Designing a minibinder against a FAST kinase leucine-rich domain-containing protein

The target is the FAST kinase leucine-rich domain-containing protein of Danionella translucida, possibly a single domain of it.

Target sequence: MNVVGKDSPLKLKKQLASKVFSLSSEFTSVDNFYIFSSMANIDVKHTHLLDTCSKKLAENIHDYSFTQLLKVLRCCHEVDYRNYTLFSSISKHMALTIDMCTDQQVLKILQAFEKLIFRPVELLDVFAERIIQEPEYLSVNELLTVLRVFSMANHDLKDKKTEFLSSLMPVIELHLPKMSPGPLLSLAFYLSLMQHFPPKPLEIFLQPRTVECLMQSSQNGPGPYSS

Starting minibinder: NLKEKKKKILKKMLEIVKIILEAKKSGAKNLGTVIALYRYKKANAKDKKELEEALKKAGLSKKKIKKMLELFEEVEEEEEELEEEEEEEE

Structure prediction before any mutation:
Amino acid sequence: MNVVGKDSPLKLKKQLASKVFSLSSEFTSVDNFYIFSSMANIDVKHTHLLDTCSKKLAENIHDYSFTQLLKVLRCCHEVDYRNYTLFSSISKHMALTIDMCTDQQVLKILQAFEKLIFRPVELLDVFAERIIQEPEYLSVNELLTVLRVFSMANHDLKDKKTEFLSSLMPVIELHLPKMSPGPLLSLAFYLSLMQHFPPKPLEIFLQPRTVECLMQSSQNGPGPYSS
Amino acid sequence: NLKEKKKKILKKMLEIVKIILEAKKSGAKNLGTVIALYRYKKANAKDKKELEEALKKAGLSKKKIKKMLELFEEVEEEEEELEEEEEEEE
Repeated sequence: MNVVGKDSPLKLKKQLASKVFSLSSEFTSVDNFYIFSSMANIDVKHTHLLDTCSKKLAENIHDYSFTQLLKVLRCCHEVDYRNYTLFSSISKHMALTIDMCTDQQVLKILQAFEKLIFRPVELLDVFAERIIQEPEYLSVNELLTVLRVFSMANHDLKDKKTEFLSSLMPVIELHLPKMSPGPLLSLAFYLSLMQHFPPKPLEIFLQPRTVECLMQSSQNGPGPYSS
Repeated sequence: NLKEKKKKILKKMLEIVKIILEAKKSGAKNLGTVIALYRYKKANAKDKKELEEALKKAGLSKKKIKKMLELFEEVEEEEEELEEEEEEEE
């Protein structure tokens, strides 16, 4: 199945996918997963085959691990395949099993949905509530990724938006003194996208020294880079 | 290399933040929401027209709005490329 490489003519790749589709009624859960990875490996989209595998995957969602579901989403992005029912099923499954996931795992799924231009409403709502309840353990990187996924999603937290941002402000303030100009710029960027303009982060970021430092670090002088 | 690509992304993000803050001082609202809607509605032609009308109501010139959206798309594309390169190093 993977004998055909990425450089093969698209017509040949699609003919192979059509032959595989004729066997789809006999696919196991493992087979359905391999179809997504195989399509990504040869960079081909066969919509009928993927739709069939998606339906079976969604019907048996509990057969798949977090790692397999993340790979499925990433493969869908690689071949530009969109299936609202599949994505919604994965989102709902992750929301229902969120207690079994680390923050990093949830963020990886949310970032995969971001690349697919799909808003995982149920997962975003449940994760926002988890963040509201226990925000203090977020690392700087996790904080920035949380702000990214919520700022980039067009998701209305409605009455919880103020509570969500208020729960994050103490964590933001804790990390502010230690942030280098790059992370500080990312923070300001994501907050501005959410139309939230707290004076403290912006005052620190807009200091001439901070902006000057960022511009100097972006210079391409011959000096060596220190790790 | 990856550090230089990261710096290019940060410079574009800085320019976007400056445009957003400039618009806020001019009384414009909804710029962040408009950018988010752009991502989720850019494949829909009717939503593009609605988005353009919302951007005009934000109080920015057409030139600045176009520049901001172009920078935003470049940041997203370059971040995806950077992430792929970082994964290859693993």

All structures and binding changes described here are computed predictions rather than measurements.

The starting design serves as the template. Its first mutant carries p.Glu83Arg in helix 4, where the glutamate forms a salt bridge with target Lys115. Predicted affinity is essentially unchanged, and the template stays. Arg83 rests against target Lys115, near the positive charges of both that residue and target Arg148. Tolerance of a charge reversal suggests that the bridge contributes little.

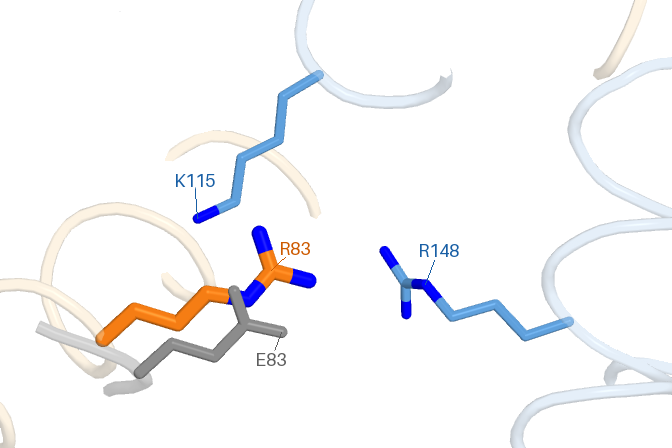
The p.Glu83Arg site beside target Lys115 and Arg148, with the old side chain gray, the new one orange and target residues blue. Only one of the repeated predictions is pictured each time, with dashes for its possible hydrogen bonds; only those that persist from model to model count as bonds in the text.

The next mutant combines p.Lys7Leu and p.Lys24Ile in helix 1. Lys7 lies against target Ser217 and Ser218, and Lys24 against target Phe197. Predicted binding is much weaker, and the pair is discarded. No reliable bound arrangement emerges, so contacts cannot explain the loss, and neither mutation can be singled out.

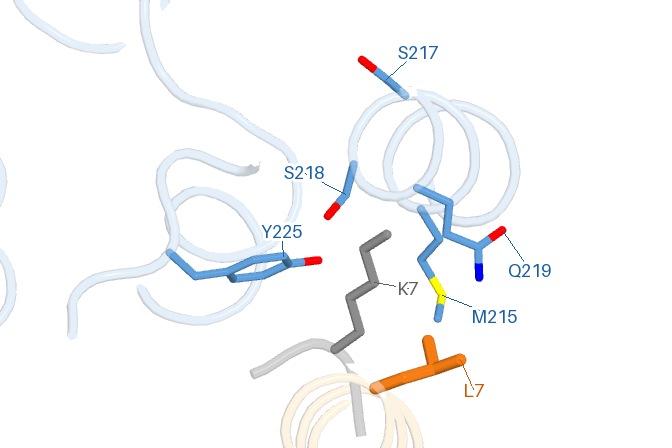
The p.Lys7Leu site near target Ser217 and Ser218.

Also in helix 1, p.Val17Thr and p.Leu21Asn replace residues that contact target Phe189 and Phe197, respectively. This mutant is predicted to bind far worse and is dropped. Its placement is uncertain, but polar groups are probably poor partners for these aromatic rings, since they must shed water with little compensation.

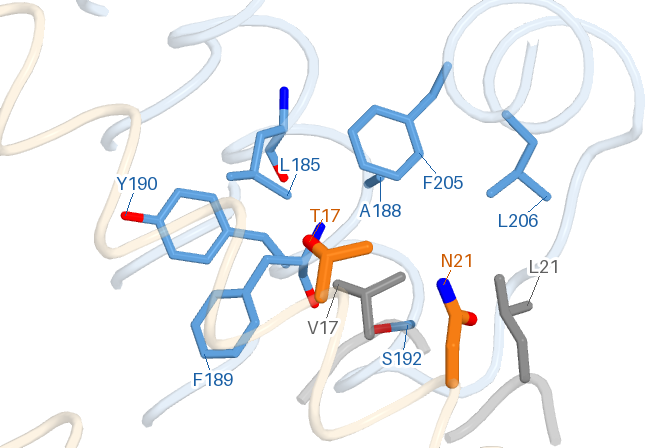
The p.Val17Thr and p.Leu21Asn mutant laid onto the template's pose, near target Phe189, Phe205 and Leu206.

Next, p.Tyr40Ser in helix 2 accompanies p.Glu76Tyr in helix 4. Tyr40 nestles against target Ile117, Phe118, Arg119 and Ala153, while Glu76 has no consistent partner. Predicted affinity is lower, so neither is kept. Ser40 makes no lasting contact, Tyr76 only grazes target Glu114 and Ile117, and the binder shifts, parting its Phe72 from target Phe189. Serine may be too short, although Tyr76 could share the blame.

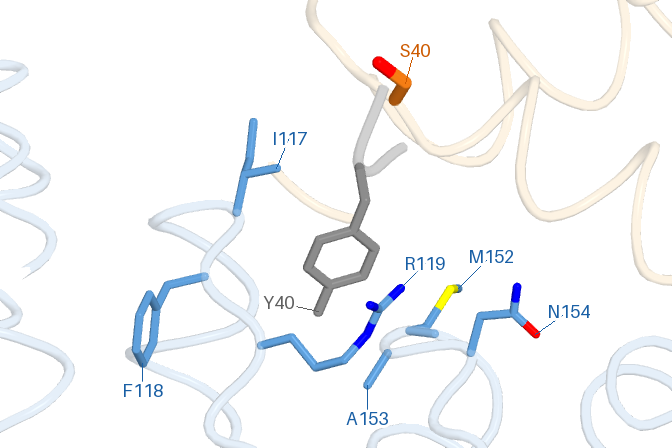
The p.Tyr40Ser site among target Ile117, Phe118, Arg119 and Ala153.

The mutations p.Lys3Tyr and p.Arg39Phe alter a helix 1 lysine with no regular target contact and a helix 2 arginine that hydrogen-bonds to the backbone of target Glu114. Together they are predicted to weaken binding severely, and both are rejected. The complex cannot be modelled with confidence. Phenylalanine cannot donate the arginine's hydrogen bond, a plausible cause that this pair does not isolate.

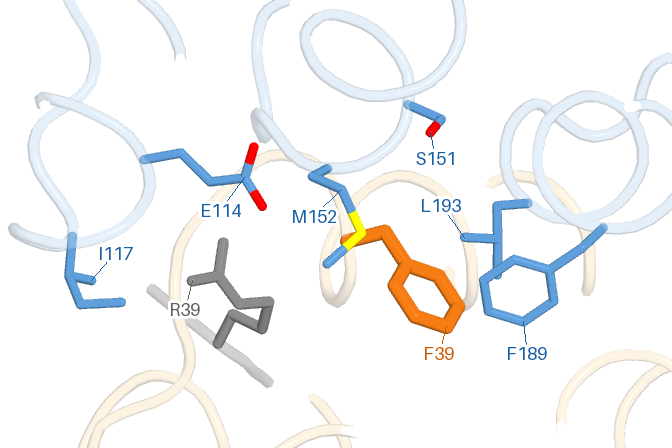
The p.Arg39Phe site on the template's pose, near target Glu114, Ile117 and Met152.

A single mutation, p.Arg39Met, changes that same partner of the target Glu114 backbone. Predicted binding is far weaker, and Arg39 stays. Again the binder finds no dependable position. Methionine is long and flexible like arginine, so the missing feature is probably the charged, hydrogen-bonding tip.

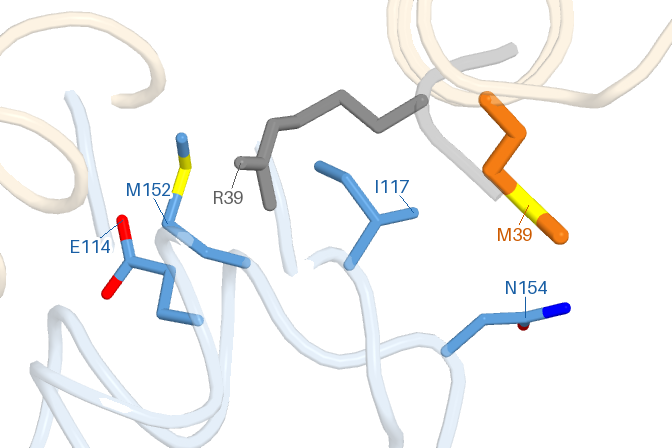
The p.Arg39Met site on the template's pose, near target Glu114, Ile117 and Met152.

Back in helix 1, p.Leu14Phe is paired with p.Ile20Leu. Leu14 touches target Leu185 and Phe205, and Ile20 touches target Ser192 and Phe197. Predicted affinity hardly moves, leaving the template in place. Phe14 additionally reaches target Val211, while Leu20 loses target Phe197. This surface seems to accept different hydrophobic shapes, although a gain and a loss may be cancelling.

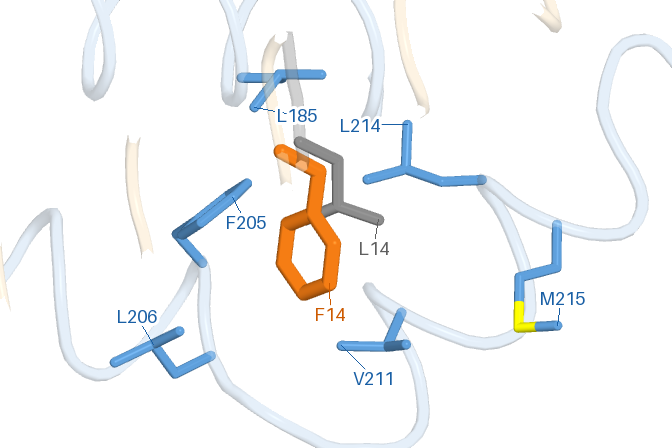
The p.Leu14Phe site among target Leu185, Phe205 and Val211.

In helix 2, p.Ala36Lys lengthens a residue that sits against target Asn154. The mutant is predicted to bind about as well as the template and is not adopted. Lys36 extends to target Ser151 and Leu193 too. There is apparently room here, but the cost of confining a flexible, charged chain may offset the added contact.

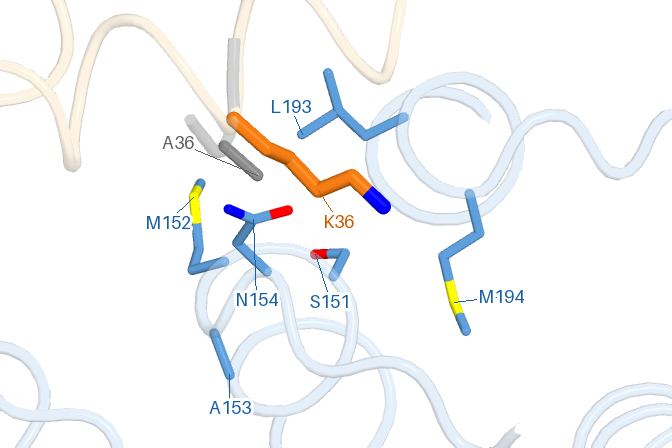
The p.Ala36Lys site near target Ser151, Asn154 and Leu193.

One turn earlier, p.Thr33Lys replaces a threonine that only brushes target Leu193 and Gln195. Predicted affinity is higher, and this mutant becomes the template. Lys33 lies against target Asn154, and binder Leu14 gains contact with target Met215. The longer chain probably reaches this polar edge more easily while keeping its charge in water.

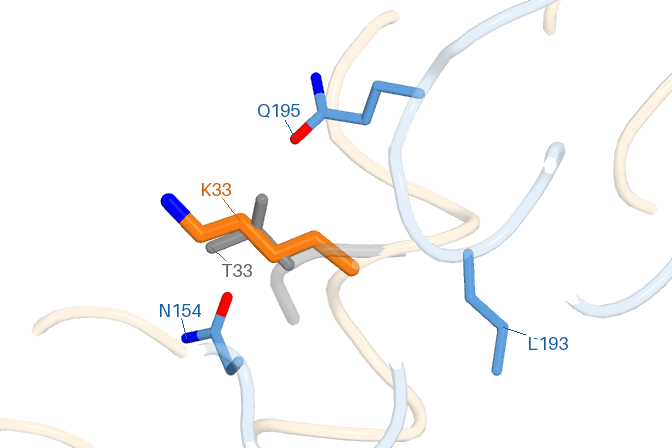
The p.Thr33Lys site near target Asn154, Leu193 and Gln195.

The following mutant joins p.Ala36Val, at the contact with target Asn154, to p.Glu79Met, at a helix 4 salt bridge with target Arg148. Predicted binding is stronger, and both mutations enter the template. Val36 meets target Met152, Asn154 and Leu193, while binder Lys33 leaves Asn154. Met79 scarcely contacts target Arg148 and Tyr190, but binder Glu83 takes over the bridge. Compact nonpolar filling by valine is a plausible explanation, although the two effects are not separated.

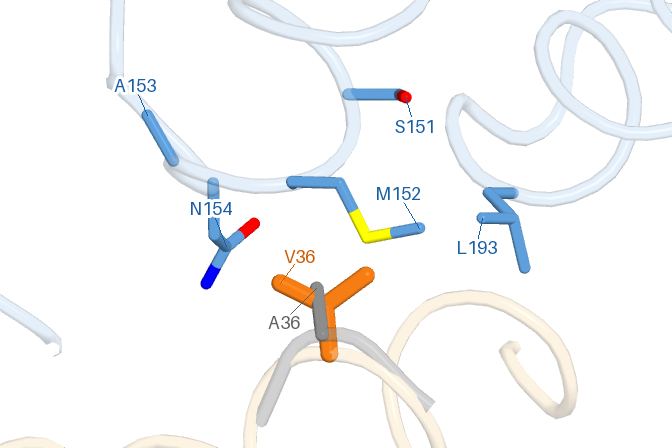
The p.Ala36Val site near target Met152, Asn154 and Leu193.

On this template, p.Lys24Asn shortens the helix 1 residue beside target Phe197. Predicted binding is about the same, so the mutation is set aside. Asn24 still touches the ring, suggesting that the contact needs neither lysine's length nor its charge.

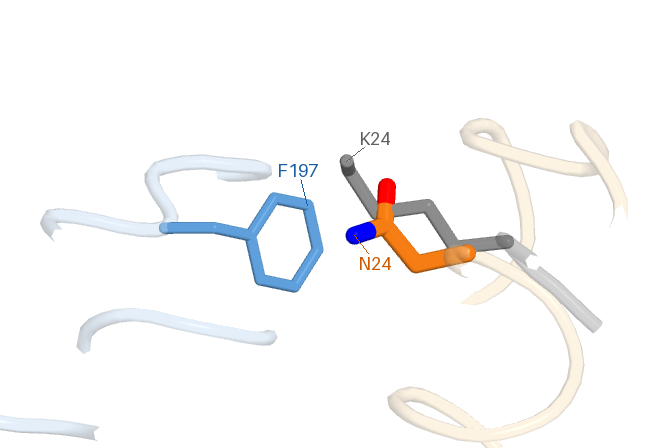
The p.Lys24Asn site beside target Phe197.

The next mutant carries both p.Leu10Met and p.Lys24Asn. Leu10 rests on target Gly182 and Leu185, and Lys24 on target Phe197. The combination is predicted to bind better and becomes the template. Both positions keep their partners, while binder Leu14 gains target Leu214 and binder Val17 gains target Ala188 and Phe205. Since p.Lys24Asn alone makes little difference, methionine is the likelier cause, its flexible chain perhaps letting helix 1 settle more snugly.

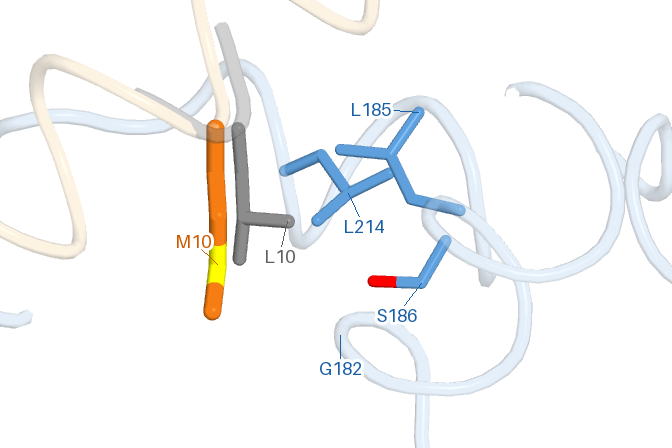
The p.Leu10Met site among target Gly182, Leu185 and Leu214.

In helix 2, p.Ile35Asn changes a residue seated on target Leu193. Predicted affinity is much lower, and Ile35 is retained. Asn35 still touches that leucine and hydrogen-bonds to the backbone of target Ser151, but the binder moves, and its Leu14, Val36 and Tyr40 lose contacts. A new hydrogen bond is apparently a poor exchange for hydrophobic packing here.

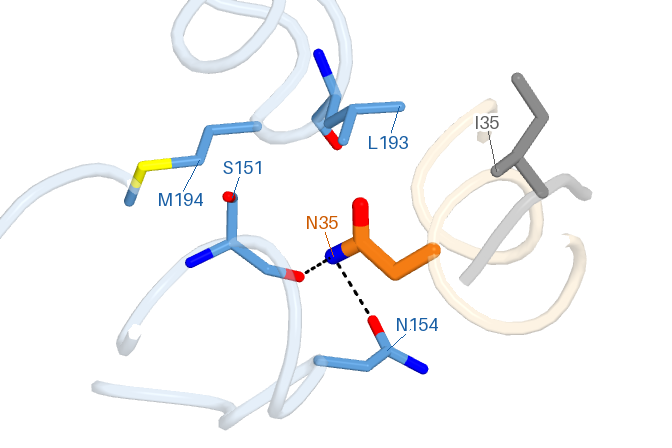
The p.Ile35Asn site near target Ser151, Asn154 and Leu193.

The helix 1 pair p.Met10Arg and p.Ile20Lys replaces the methionine on target Gly182 and Leu185 and the isoleucine on target Ser192 and Phe197. It is predicted to weaken binding greatly and is not kept. Lys20 holds its partners, but Arg10 loses target Gly182, and binder Leu14 and Val17 lose target Leu214 and Phe205, respectively. Burying charge against this largely nonpolar surface is probably costly, whichever mutation matters more.

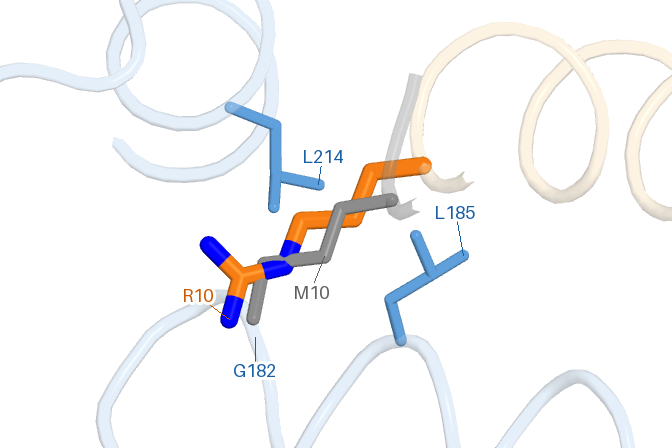
The p.Met10Arg site near target Gly182, Leu185 and Leu214.

Next come p.Tyr40Gln and, in helix 3, p.Asp47Ala. Tyr40 contacts target Ile117, Arg119 and Ala153 and hydrogen-bonds to the backbone of target Met152 and Ala153, while Asp47 forms a salt bridge with target Arg119. Predicted affinity is similar, and the template stands. Ala47 has no stable contact, but Gln40 preserves the backbone bonds and the packing on target Ile117, and binder Arg39 gains a salt bridge with target Glu114. Unlike serine, glutamine seems long enough to stand in for tyrosine.

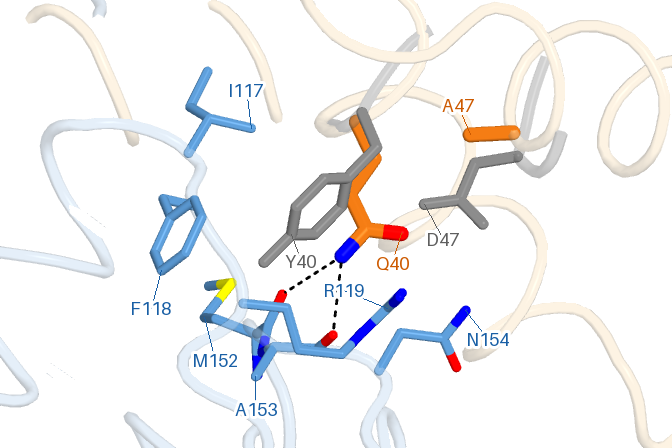
The p.Tyr40Gln and p.Asp47Ala sites near target Ile117, Arg119, Met152 and Ala153.

In helix 4, p.Phe72Ile replaces a ring that touches target Met152 and Phe189. The mutant is predicted to bind worse, so Phe72 remains. Ile72 contacts only the target phenylalanine, probably because it is too small to span both residues.

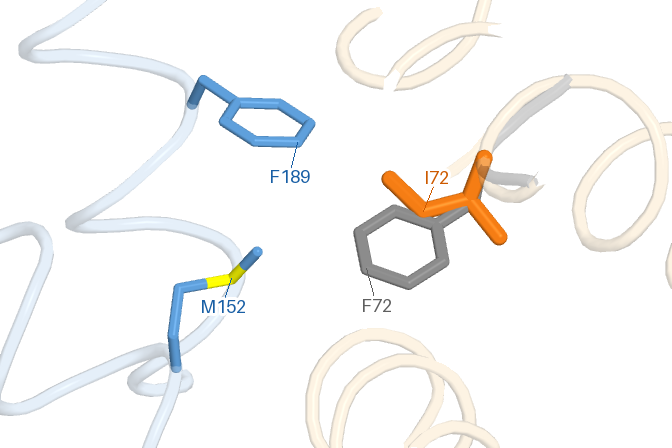
The p.Phe72Ile site beside target Met152 and Phe189.

Another mutant pairs p.Arg39His with p.Asp47Trp. Arg39 bonds to the backbone of target Glu114 and lies against target Glu114, Ile117 and Met152, while Asp47 bridges to target Arg119. Predicted binding is weaker, and neither is carried forward. His39 keeps only target Met152, and Trp47 settles on target Arg119 and Asn154, while binder Tyr40 loses packing on target Arg119 and Ala153. Histidine probably lacks arginine's reach, though crowding by tryptophan may contribute.

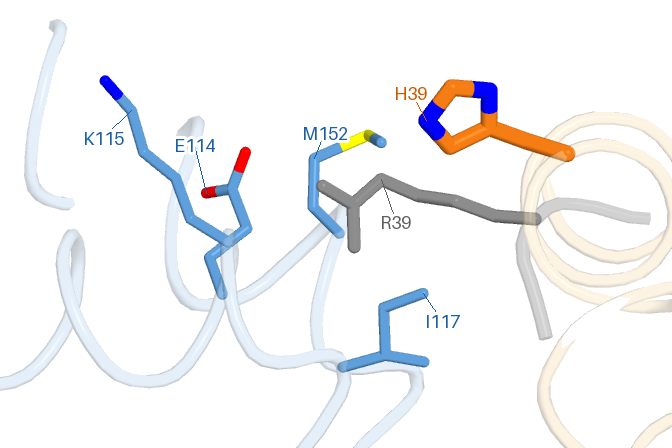
The p.Arg39His site near target Glu114, Ile117 and Met152.

The best design therefore carries p.Leu10Met, p.Lys24Asn, p.Thr33Lys, p.Ala36Val and p.Glu79Met. It is predicted to bind far better than the starting design, with a confidently modelled interface.

Final minibinder: NLKEKKKKIMKKMLEIVKIILEANKSGAKNLGKVIVLYRYKKANAKDKKELEEALKKAGLSKKKIKKMLELFEEVEEEMEELEEEEEEEE

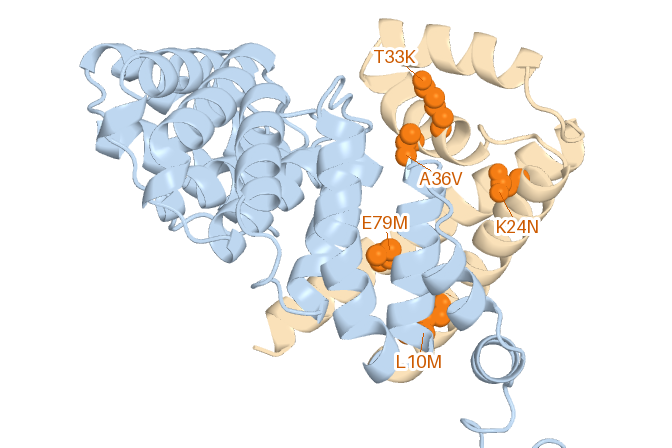
The final complex, with the target pale blue, the binder pale orange and side chains that differ from the start as orange spheres.

Against this target, the predictions favor a hydrophobic face on binder helix 1. Met10, Met13, Leu14, Ile16, Val17, Ile20 and Leu21 cover the surface around target Leu185, Phe189, Phe197 and Phe205. Methionine appears to suit position 10, and some nonpolar exchanges are tolerated, but polar or charged pairs at 17 and 21 or at 10 and 20 are best avoided.

On binder helix 2, the predictions favor lysine at 33, hydrophobic Ile35 and probably Val36 against target Leu193, and arginine at 39 to reach the backbone of target Glu114. Position 40 seems to need a long hydrogen-bonding side chain, such as tyrosine or glutamine, while position 72 on helix 4 prefers phenylalanine to the smaller isoleucine. The salt bridges from binder positions 47, 79 and 83 appear individually dispensable, so the predictions give priority to preserving Arg39 and the close nonpolar packing.